# Designing an antibody Fv against a DUF1653 domain-containing protein

The target is a DUF1653 domain-containing protein from Gammaproteobacteria.

Target sequence: MLKTGTYQHFKGNYYQVLHIGRHSETEEYMVVYHPADNKEDIWLRPLTMFDETIERDGKMLKRFSFVKP

Starting Fv, with VH and VL each numbered sequentially: VH: EVQLVQSGAEVKKPGASVKVSCKASGYTFTDHSIHWVRQAPGQGLEWIGGIRPAYGVTKYRQKFQGRVTMTADTSTSTVYMELSSLRSEDTAVYYCARALIIVRDKGVTLVLDVWGQGTLVTVSS VL: DVQVTQSPSSLSASVGDRVTITCRSSQSVLEIFGRYALSWYLHKPGKAPQLLIYEASTRASGVPDRFSGSGSGTDFTLTISSLQPEDFATYYCMQEDNPSFTFGQGTKVEIK

Here is the predicted structure of the unmutated complex.
Amino acid sequence: MLKTGTYQHFKGNYYQVLHIGRHSETEEYMVVYHPADNKEDIWLRPLTMFDETIERDGKMLKRFSFVKP
Amino acid sequence: EVQLVQSGAEVKKPGASVKVSCKASGYTFTDHSIHWVRQAPGQGLEWIGGIRPAYGVTKYRQKFQGRVTMTADTSTSTVYMELSSLRSEDTAVYYCARALIIVRDKGVTLVLDVWGQGTLVTVSS
Amino acid sequence: DVQVTQSPSSLSASVGDRVTITCRSSQSVLEIFGRYALSWYLHKPGKAPQLLIYEASTRASGVPDRFSGSGSGTDFTLTISSLQPEDFATYYCMQEDNPSFTFGQGTKVEIK
Repeated sequence: MLKTGTYQHFKGNYYQVLHIGRHSETEEYMVVYHPADNKEDIWLRPLTMFDETIERDGKMLKRFSFVKP
Repeated sequence: EVQLVQSGAEVKKPGASVKVSCKASGYTFTDHSIHWVRQAPGQGLEWIGGIRPAYGVTKYRQKFQGRVTMTADTSTSTVYMELSSLRSEDTAVYYCARALIIVRDKGVTLVLDVWGQGTLVTVSS
Repeated sequence: DVQVTQSPSSLSASVGDRVTITCRSSQSVLEIFGRYALSWYLHKPGKAPQLLIYEASTRASGVPDRFSGSGSGTDFTLTISSLQPEDFATYYCMQEDNPSFTFGQGTKVEIK
């Protein structure tokens, strides 16, 4: 499940997810987001990578966790 | 009117290949992906893969990887699906279908909105 | 691999009956802004499949209001509120997963 709003990266930094689109060539879902402290710094990441679970120090973590709308 | 018109029925022997065509009309061919779905006798629908015609980018179900090739000819608005190393279990009706993103507020999901008439491929010894 | 199972595999019903078909996925269906990447198709012998419902609950253009869809997560339902003679067909749910597709095995609805 993906919503627009504030997310926290597993390293602690916050990001705003603005939209979800599709890659024009592959049609894969793409997340449009920026660092919470720099709204001009627009980033794109495949949904599969944005929403993935990672392993760090033997613990399974979400790469990004939803915080608030 | 959006239409997808497929090539005619084929009869093949095991080990051969088949190439089915799907000619699109009534829309901008390069704006939408085309997907292939088959139905074997007594079975349900099975997605095979799809192609983005403008770019030739394909994605195949893992089961078919290595046996299927999809291509597009933008000059004739036609996609092709070639299935090789045919087996009797490949006997099926093969459909092409257009994928559509139904544009709504933040909606981006794909559906298969227009389908071809189907092409029967029979594989028998 | 995603697996999608429909229930029942077949049913017999009379005109006017309420029919409920369920679709269960082995993985959560993608939910984008409150909309599920799950659709329903009707398939009659000798005809091409036809889109009925998309985003789990939205009727496609021209589809009668007796068809409705609902569900969330892994469990989805197609309901025909009052079965009509033209509704005898096989129904399939389809899950879209970026951008691959997986159909349920189908539910055949036959006249009693």

Every structure and binding outcome here comes from prediction, and none has been measured.

## VH T109K and VL I32R

With VH T109K and VL I32R, predicted binding deteriorates sharply relative to the starting Fv, which remains our working design. VL Ile32 in CDR-L1 originally rests against target Ile20 and Tyr29, while VH Thr109 in CDR-H3 only grazes target Arg22 and Tyr29. The variant cannot be placed reliably. Positive charges plausibly suit neither a hydrophobic patch nor the neighbourhood of an arginine.

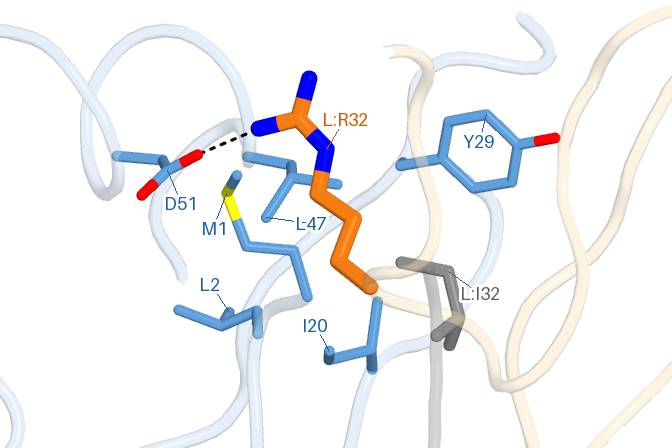
VL I32R is shown with target Ile20, Tyr29 and Leu47, with the old side chain gray, the new one orange and target residues blue. The close-ups each come from a single predicted structure, whose polar contacts are dashed; the description keeps to bonds found in a majority of the models.

## VH D105G, VH L110M and VL E96D

Together, VH D105G, VH L110M and VL E96D hurt predicted binding. Beforehand, VL Glu96 in CDR-L3 forms a salt bridge with target Arg22 and a hydrogen bond with target Tyr29. VH Leu110 lies against the same arginine, and VH Asp105 has no consistent partner.

No dependable complex emerges afterwards. Aspartate keeps the charge but is one carbon shorter, so it may fall short of its partners, although the other changes could also be responsible.

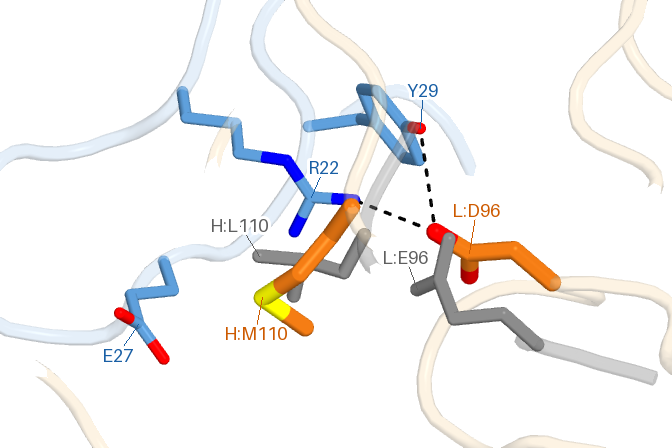
VL E96D and VH L110M are shown with target Arg22, Glu27 and Tyr29.

## VH V108W

Versus the working design, VH V108W is predicted to bind far worse. This CDR-H3 valine touches target Tyr29, and its backbone hydrogen-bonds to target Arg22. Tryptophan alone is enough to leave the binding mode uncertain. A backbone bond requires close approach, which a bulky ring probably obstructs.

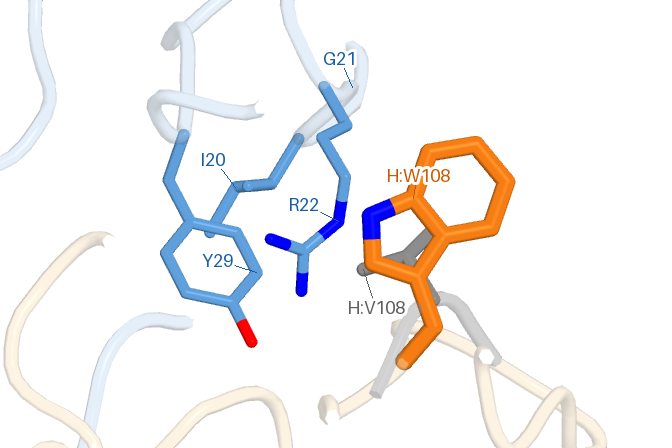
VH V108W is shown with target Ile20, Gly21, Arg22 and Tyr29.

## VH V108Y, VL E31L and VL E96D

With VH V108Y, VL E31L and VL E96D, computed binding deteriorates greatly. VL Glu31 in CDR-L1 normally contacts target Met1 and pairs backbone to backbone with target Leu2. The variant yields no trustworthy contacts. A large ring at VH 108 and a shortened acid at VL 96 are again suspects, but we cannot apportion the blame.

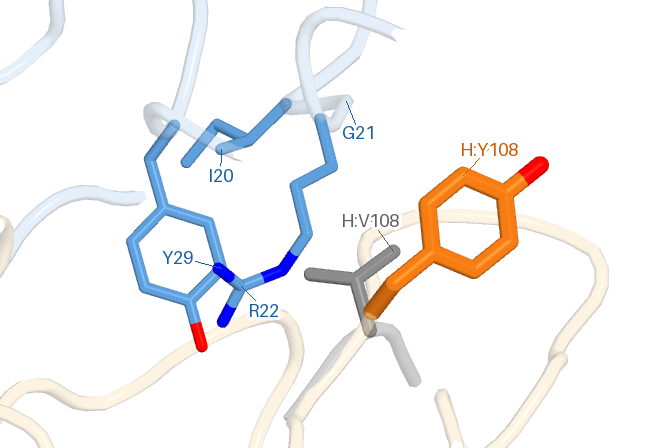
VH V108Y appears beside target Ile20, Gly21, Arg22 and Tyr29.

## VH H32Y, VH I101F and VL E96D

Combining VH H32Y, VH I101F and VL E96D badly hurts modelled binding. VH His32 in CDR-H1 has no regular target contact, whereas VH Ile101 in CDR-H3 leans on target Arg22. The new arrangement is unresolved. Crowding that arginine while shortening its salt-bridge partner is one possible explanation.

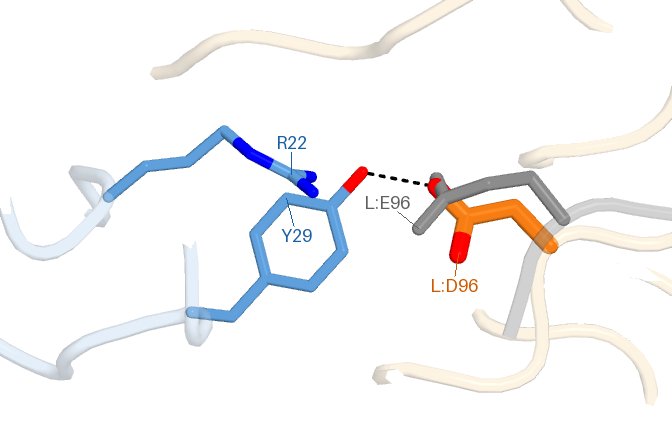
VL E96D is shown with target Arg22 and Tyr29.

## VH I101L and VL E96S

Against the working design, VH I101L with VL E96S is expected to bind much worse. Both original residues contact target Arg22, and the variant finds no convincing fit. Serine has neither the charge nor the reach of glutamate, making it the likelier cause, though leucine's different branching may matter too.

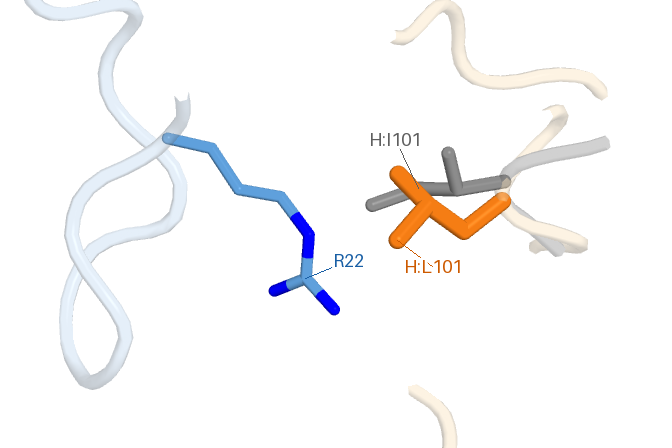
VH I101L is shown with target Arg22.

## VH Y55F, VH L100E and VL P99A

With VH Y55F, VH L100E and VL P99A, predicted binding improves, and this variant becomes the working design. In CDR-H2, VH Tyr55 lies against target Glu25; phenylalanine, lacking the hydroxyl, keeps that contact and also meets target Ser24. VL Ala99 in CDR-L3 touches target Glu27 as proline does, and neither residue at VH 100 steadily engages the target.

Elsewhere, VL Asn98 loses its packing against target Tyr29. These small shifts do not tell us which change helps.

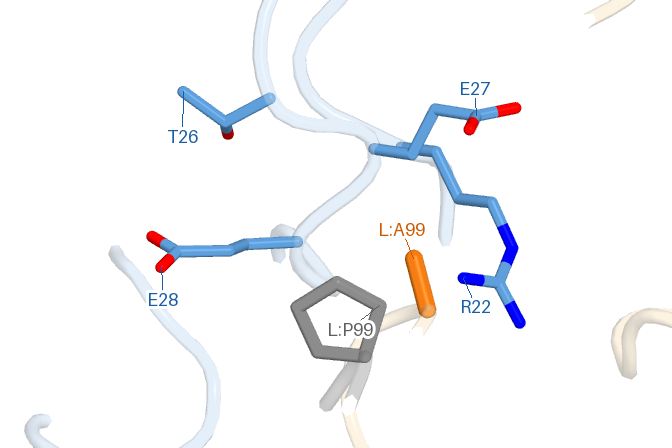
VL P99A is shown with target Arg22, Thr26, Glu27 and Glu28.

## VH S33N, VL E31T and VL I32V

The VH S33N, VL E31T and VL I32V changes severely hurt predicted binding. In the working design, VH Ser33 in CDR-H1 hydrogen-bonds to target Glu27, VL Glu31 holds the target's N-terminus, and VL Ile32 covers target Ile20, Tyr29 and Leu47. With no reliable model of the variant, we can only infer that asparagine may spoil the hydrogen-bond geometry or that valine covers too little of the hydrophobic patch.

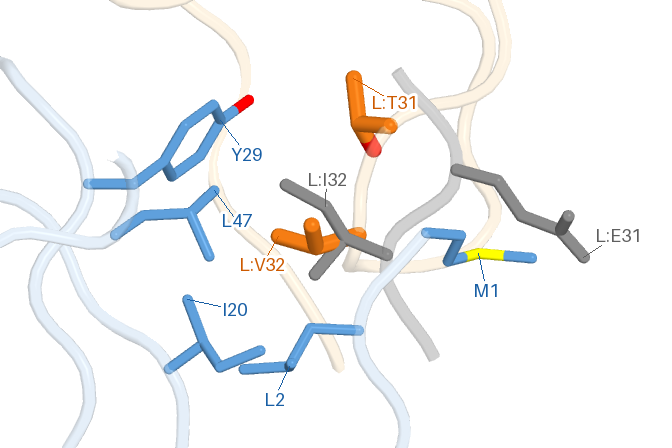
VL I32V and VL E31T are shown with target Met1, Leu2, Ile20, Tyr29 and Leu47.

## VH F55R and VH V57K

Versus the working design, VH F55R with VH V57K is predicted to bind worse. Both original CDR-H2 residues touch target Glu25. VH Arg55 forms a salt bridge with it but gives up target Ser24, while VH Lys57 contacts target Thr26 instead. VH Arg52 also gains a salt bridge to target Glu27.

However, VL Phe33 loses packing against target Leu2 and Lys3, as does VL Glu96 against target Tyr29. The new charge pairs apparently fail to repay these losses, perhaps because exposed charges are already well satisfied by water.

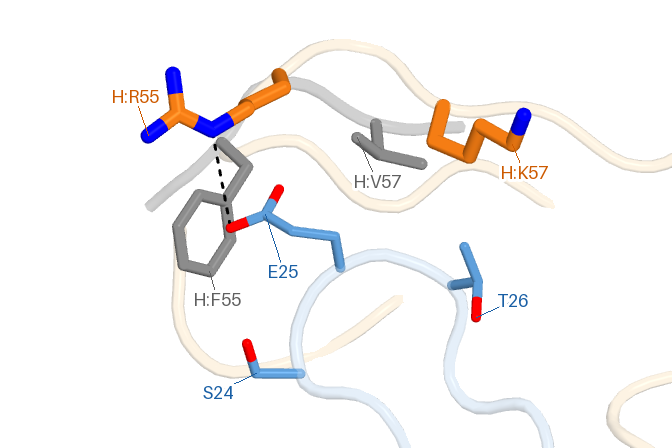
VH F55R and VH V57K are shown with target Ser24, Glu25 and Thr26.

## VH R52E, VH T109Q and VH L110W

With VH R52E, T109Q and L110W, computed binding deteriorates steeply. VH Arg52 ordinarily hydrogen-bonds to the backbone of target Ser24 and lies along target Glu27, while VH Thr109 and Leu110 border target Arg22. The variant's placement is uncertain. Glutamate cannot donate that hydrogen bond and may repel the target's acidic stretch, and tryptophan may crowd the target arginine.

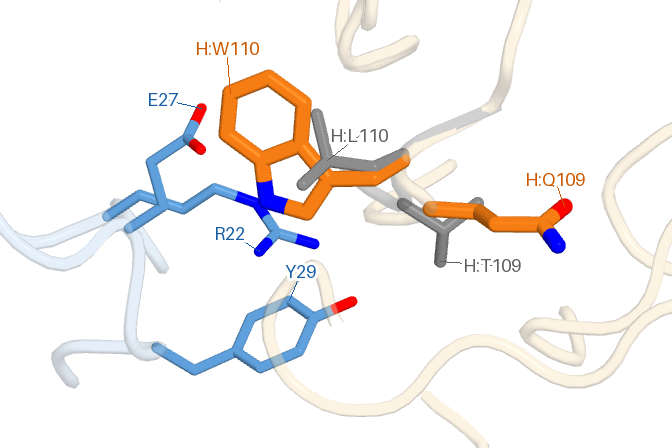
VH L110W and VH T109Q, overlaid on the working design's pose, are shown with target Arg22, Glu27 and Tyr29.

## VH I101V

The VH I101V change helps predicted binding and is carried forward. Isoleucine by now only brushes target Arg22, and valine does the same, so the contacts do not explain the gain. A smaller side chain that keeps its beta branch may simply sit more comfortably within CDR-H3.

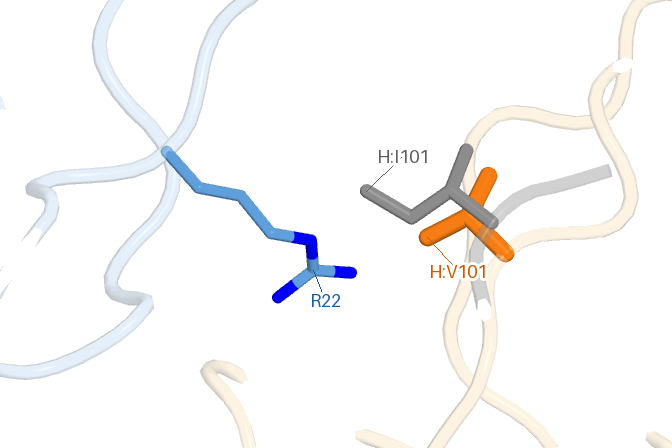
VH I101V is shown with target Arg22.

## VH V108A and VL N98W

Compared with the working design, VH V108A with VL N98W is predicted to bind far worse. VH Val108 currently touches target Ile20 and keeps its backbone bond to target Arg22. VL Asn98 in CDR-L3 contacts target Glu28 and hydrogen-bonds to the backbone of target Tyr29. The variant has no well-defined binding mode. Alanine may leave a gap, and tryptophan may replace a precise polar contact with excess bulk.

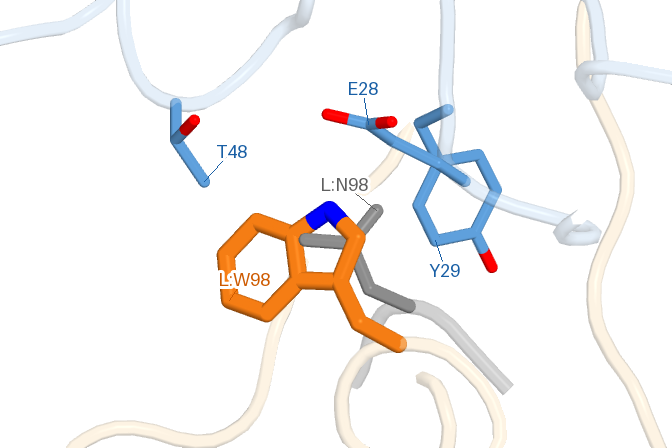
VL N98W is shown with target Glu28, Tyr29 and Thr48.

## VH S33Y and VL E31Y

With VH S33Y and VL E31Y, expected binding falls far below that of the working design. Large rings replace the serine bonded to target Glu27 and the glutamate beside target Met1 and Leu2. Either might be hard to accommodate, but the modelled complex is too uncertain to say.

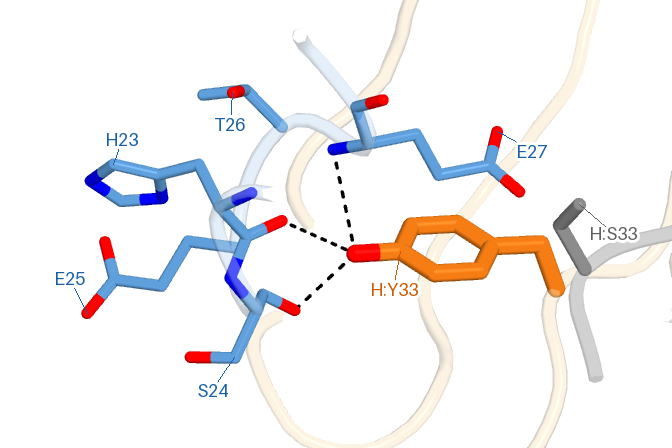
VH S33Y is shown with target His23 through Glu27.

## VH S33K

The VH S33K change greatly hurts predicted binding. Lysine still touches target Glu27, but loses serine's hydrogen bond and forms no salt bridge. VH Arg52 trades packing for a salt bridge with that glutamate, and VH Phe55 loses target Ser24 and Glu25.

Added contacts from VH Val101 to target Arg22 and VH Lys106 to target His19 do not compensate. Alongside the asparagine and tyrosine variants, this suggests that small size matters more here than complementary charge.

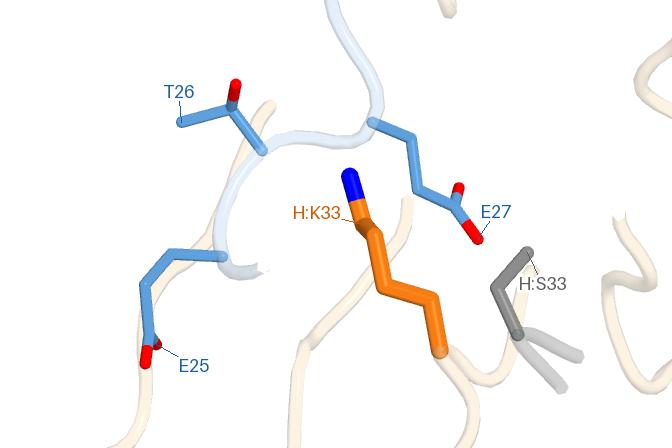
VH S33K is shown with target Glu25, Thr26 and Glu27.

## VH G107N and VL A37M

Versus the working design, VH G107N with VL A37M is predicted to bind better, and both changes are kept. Neither original residue has a steady target contact. Now VH Asn107 in CDR-H3 lightly touches target Ile20, and VL Met37 in CDR-L1 just reaches target Tyr29.

Nearby, VH Val108 gains packing against target Gly21, Arg22 and Tyr29, although VL Ile32 loses target Leu47. The benefit may therefore be indirect, with one or both changes seating the valine more snugly.

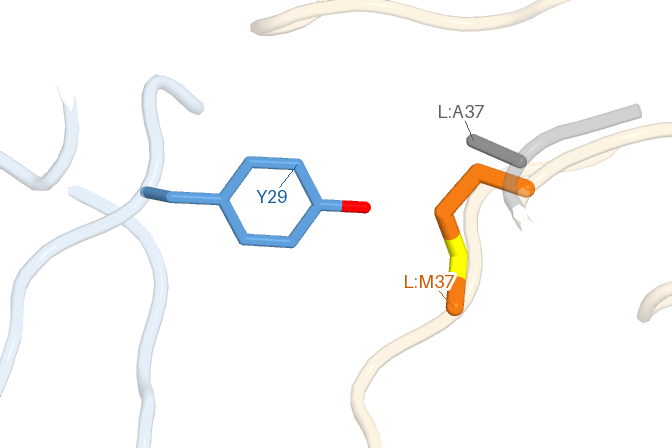
VL A37M is shown with target Tyr29.

## VH F55Y and VL M37A

With the reversions VH F55Y and VL M37A, predicted binding deteriorates, so the working design stands. Either ring at VH 55 contacts target Glu25, and either residue at VL 37 skims target Tyr29. Yet VH Val108 loses packing against target Gly21 and Arg22. This fits a supporting role for VL Met37, although neither reversion is tested alone.

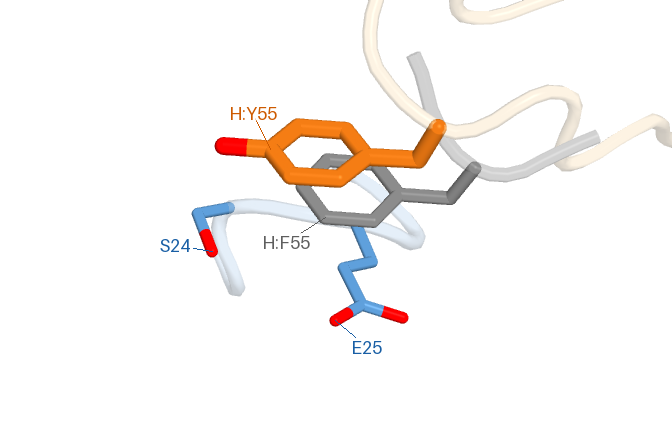
VH F55Y is shown with target Ser24 and Glu25.

## The final design

The best design carries VH Y55F, L100E, I101V and G107N with VL A37M and P99A. It is predicted to bind far better than the starting Fv, with moderate confidence in the modelled interface.

Final sequence: VH: EVQLVQSGAEVKKPGASVKVSCKASGYTFTDHSIHWVRQAPGQGLEWIGGIRPAFGVTKYRQKFQGRVTMTADTSTSTVYMELSSLRSEDTAVYYCARAEVIVRDKNVTLVLDVWGQGTLVTVSS VL: DVQVTQSPSSLSASVGDRVTITCRSSQSVLEIFGRYMLSWYLHKPGKAPQLLIYEASTRASGVPDRFSGSGSGTDFTLTISSLQPEDFATYYCMQEDNASFTFGQGTKVEIK

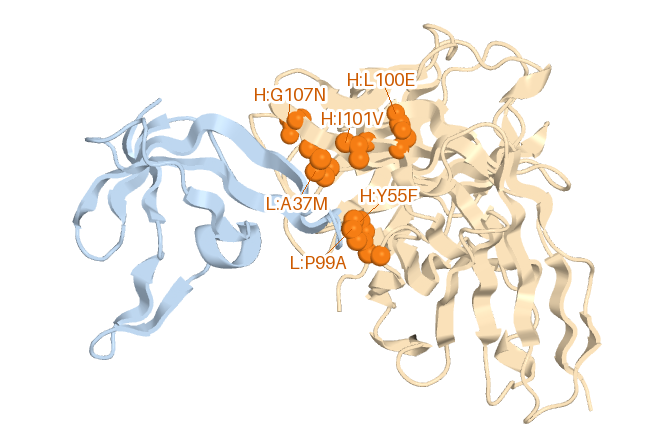
The final complex is shown with the target pale blue, the binder pale orange and side chains that differ from the start as orange spheres.

## What this target wants from a binder

The predictions favor an interface centred on target Arg22 and Tyr29. VL Glu96 supplies a long acidic side chain that reaches both, VH Val108 offers compact packing and a backbone hydrogen bond, and VH Leu110 flanks the arginine. Valine is preferred to isoleucine at VH 101, and VH Asn107 with VL Met37 is favored as a pair.

On one side, hydrophobic VL Leu30, Ile32 and Phe33 cover the surface around target Ile20 and Tyr29, while the backbones of VL Glu31 and Phe33 pair with target Leu2. On the other, the target stretch from Ser24 to Tyr29 takes hydrogen bonds from small VH Ser33, basic VH Arg52 and polar VL Asn98. It also meets nonpolar VH Phe55, VH Val57 and VL Ala99, and VH Lys59 forms a salt bridge with target Glu28.

The clearest things to avoid are tryptophan at VH 108 and lysine at VH 33. Combined changes also argue, less directly, against shortening VL Glu96, charging VL 32 or crowding target Arg22. Even beside the target's glutamates, the predictions favor close fit and preserved hydrogen bonds over added positive charge.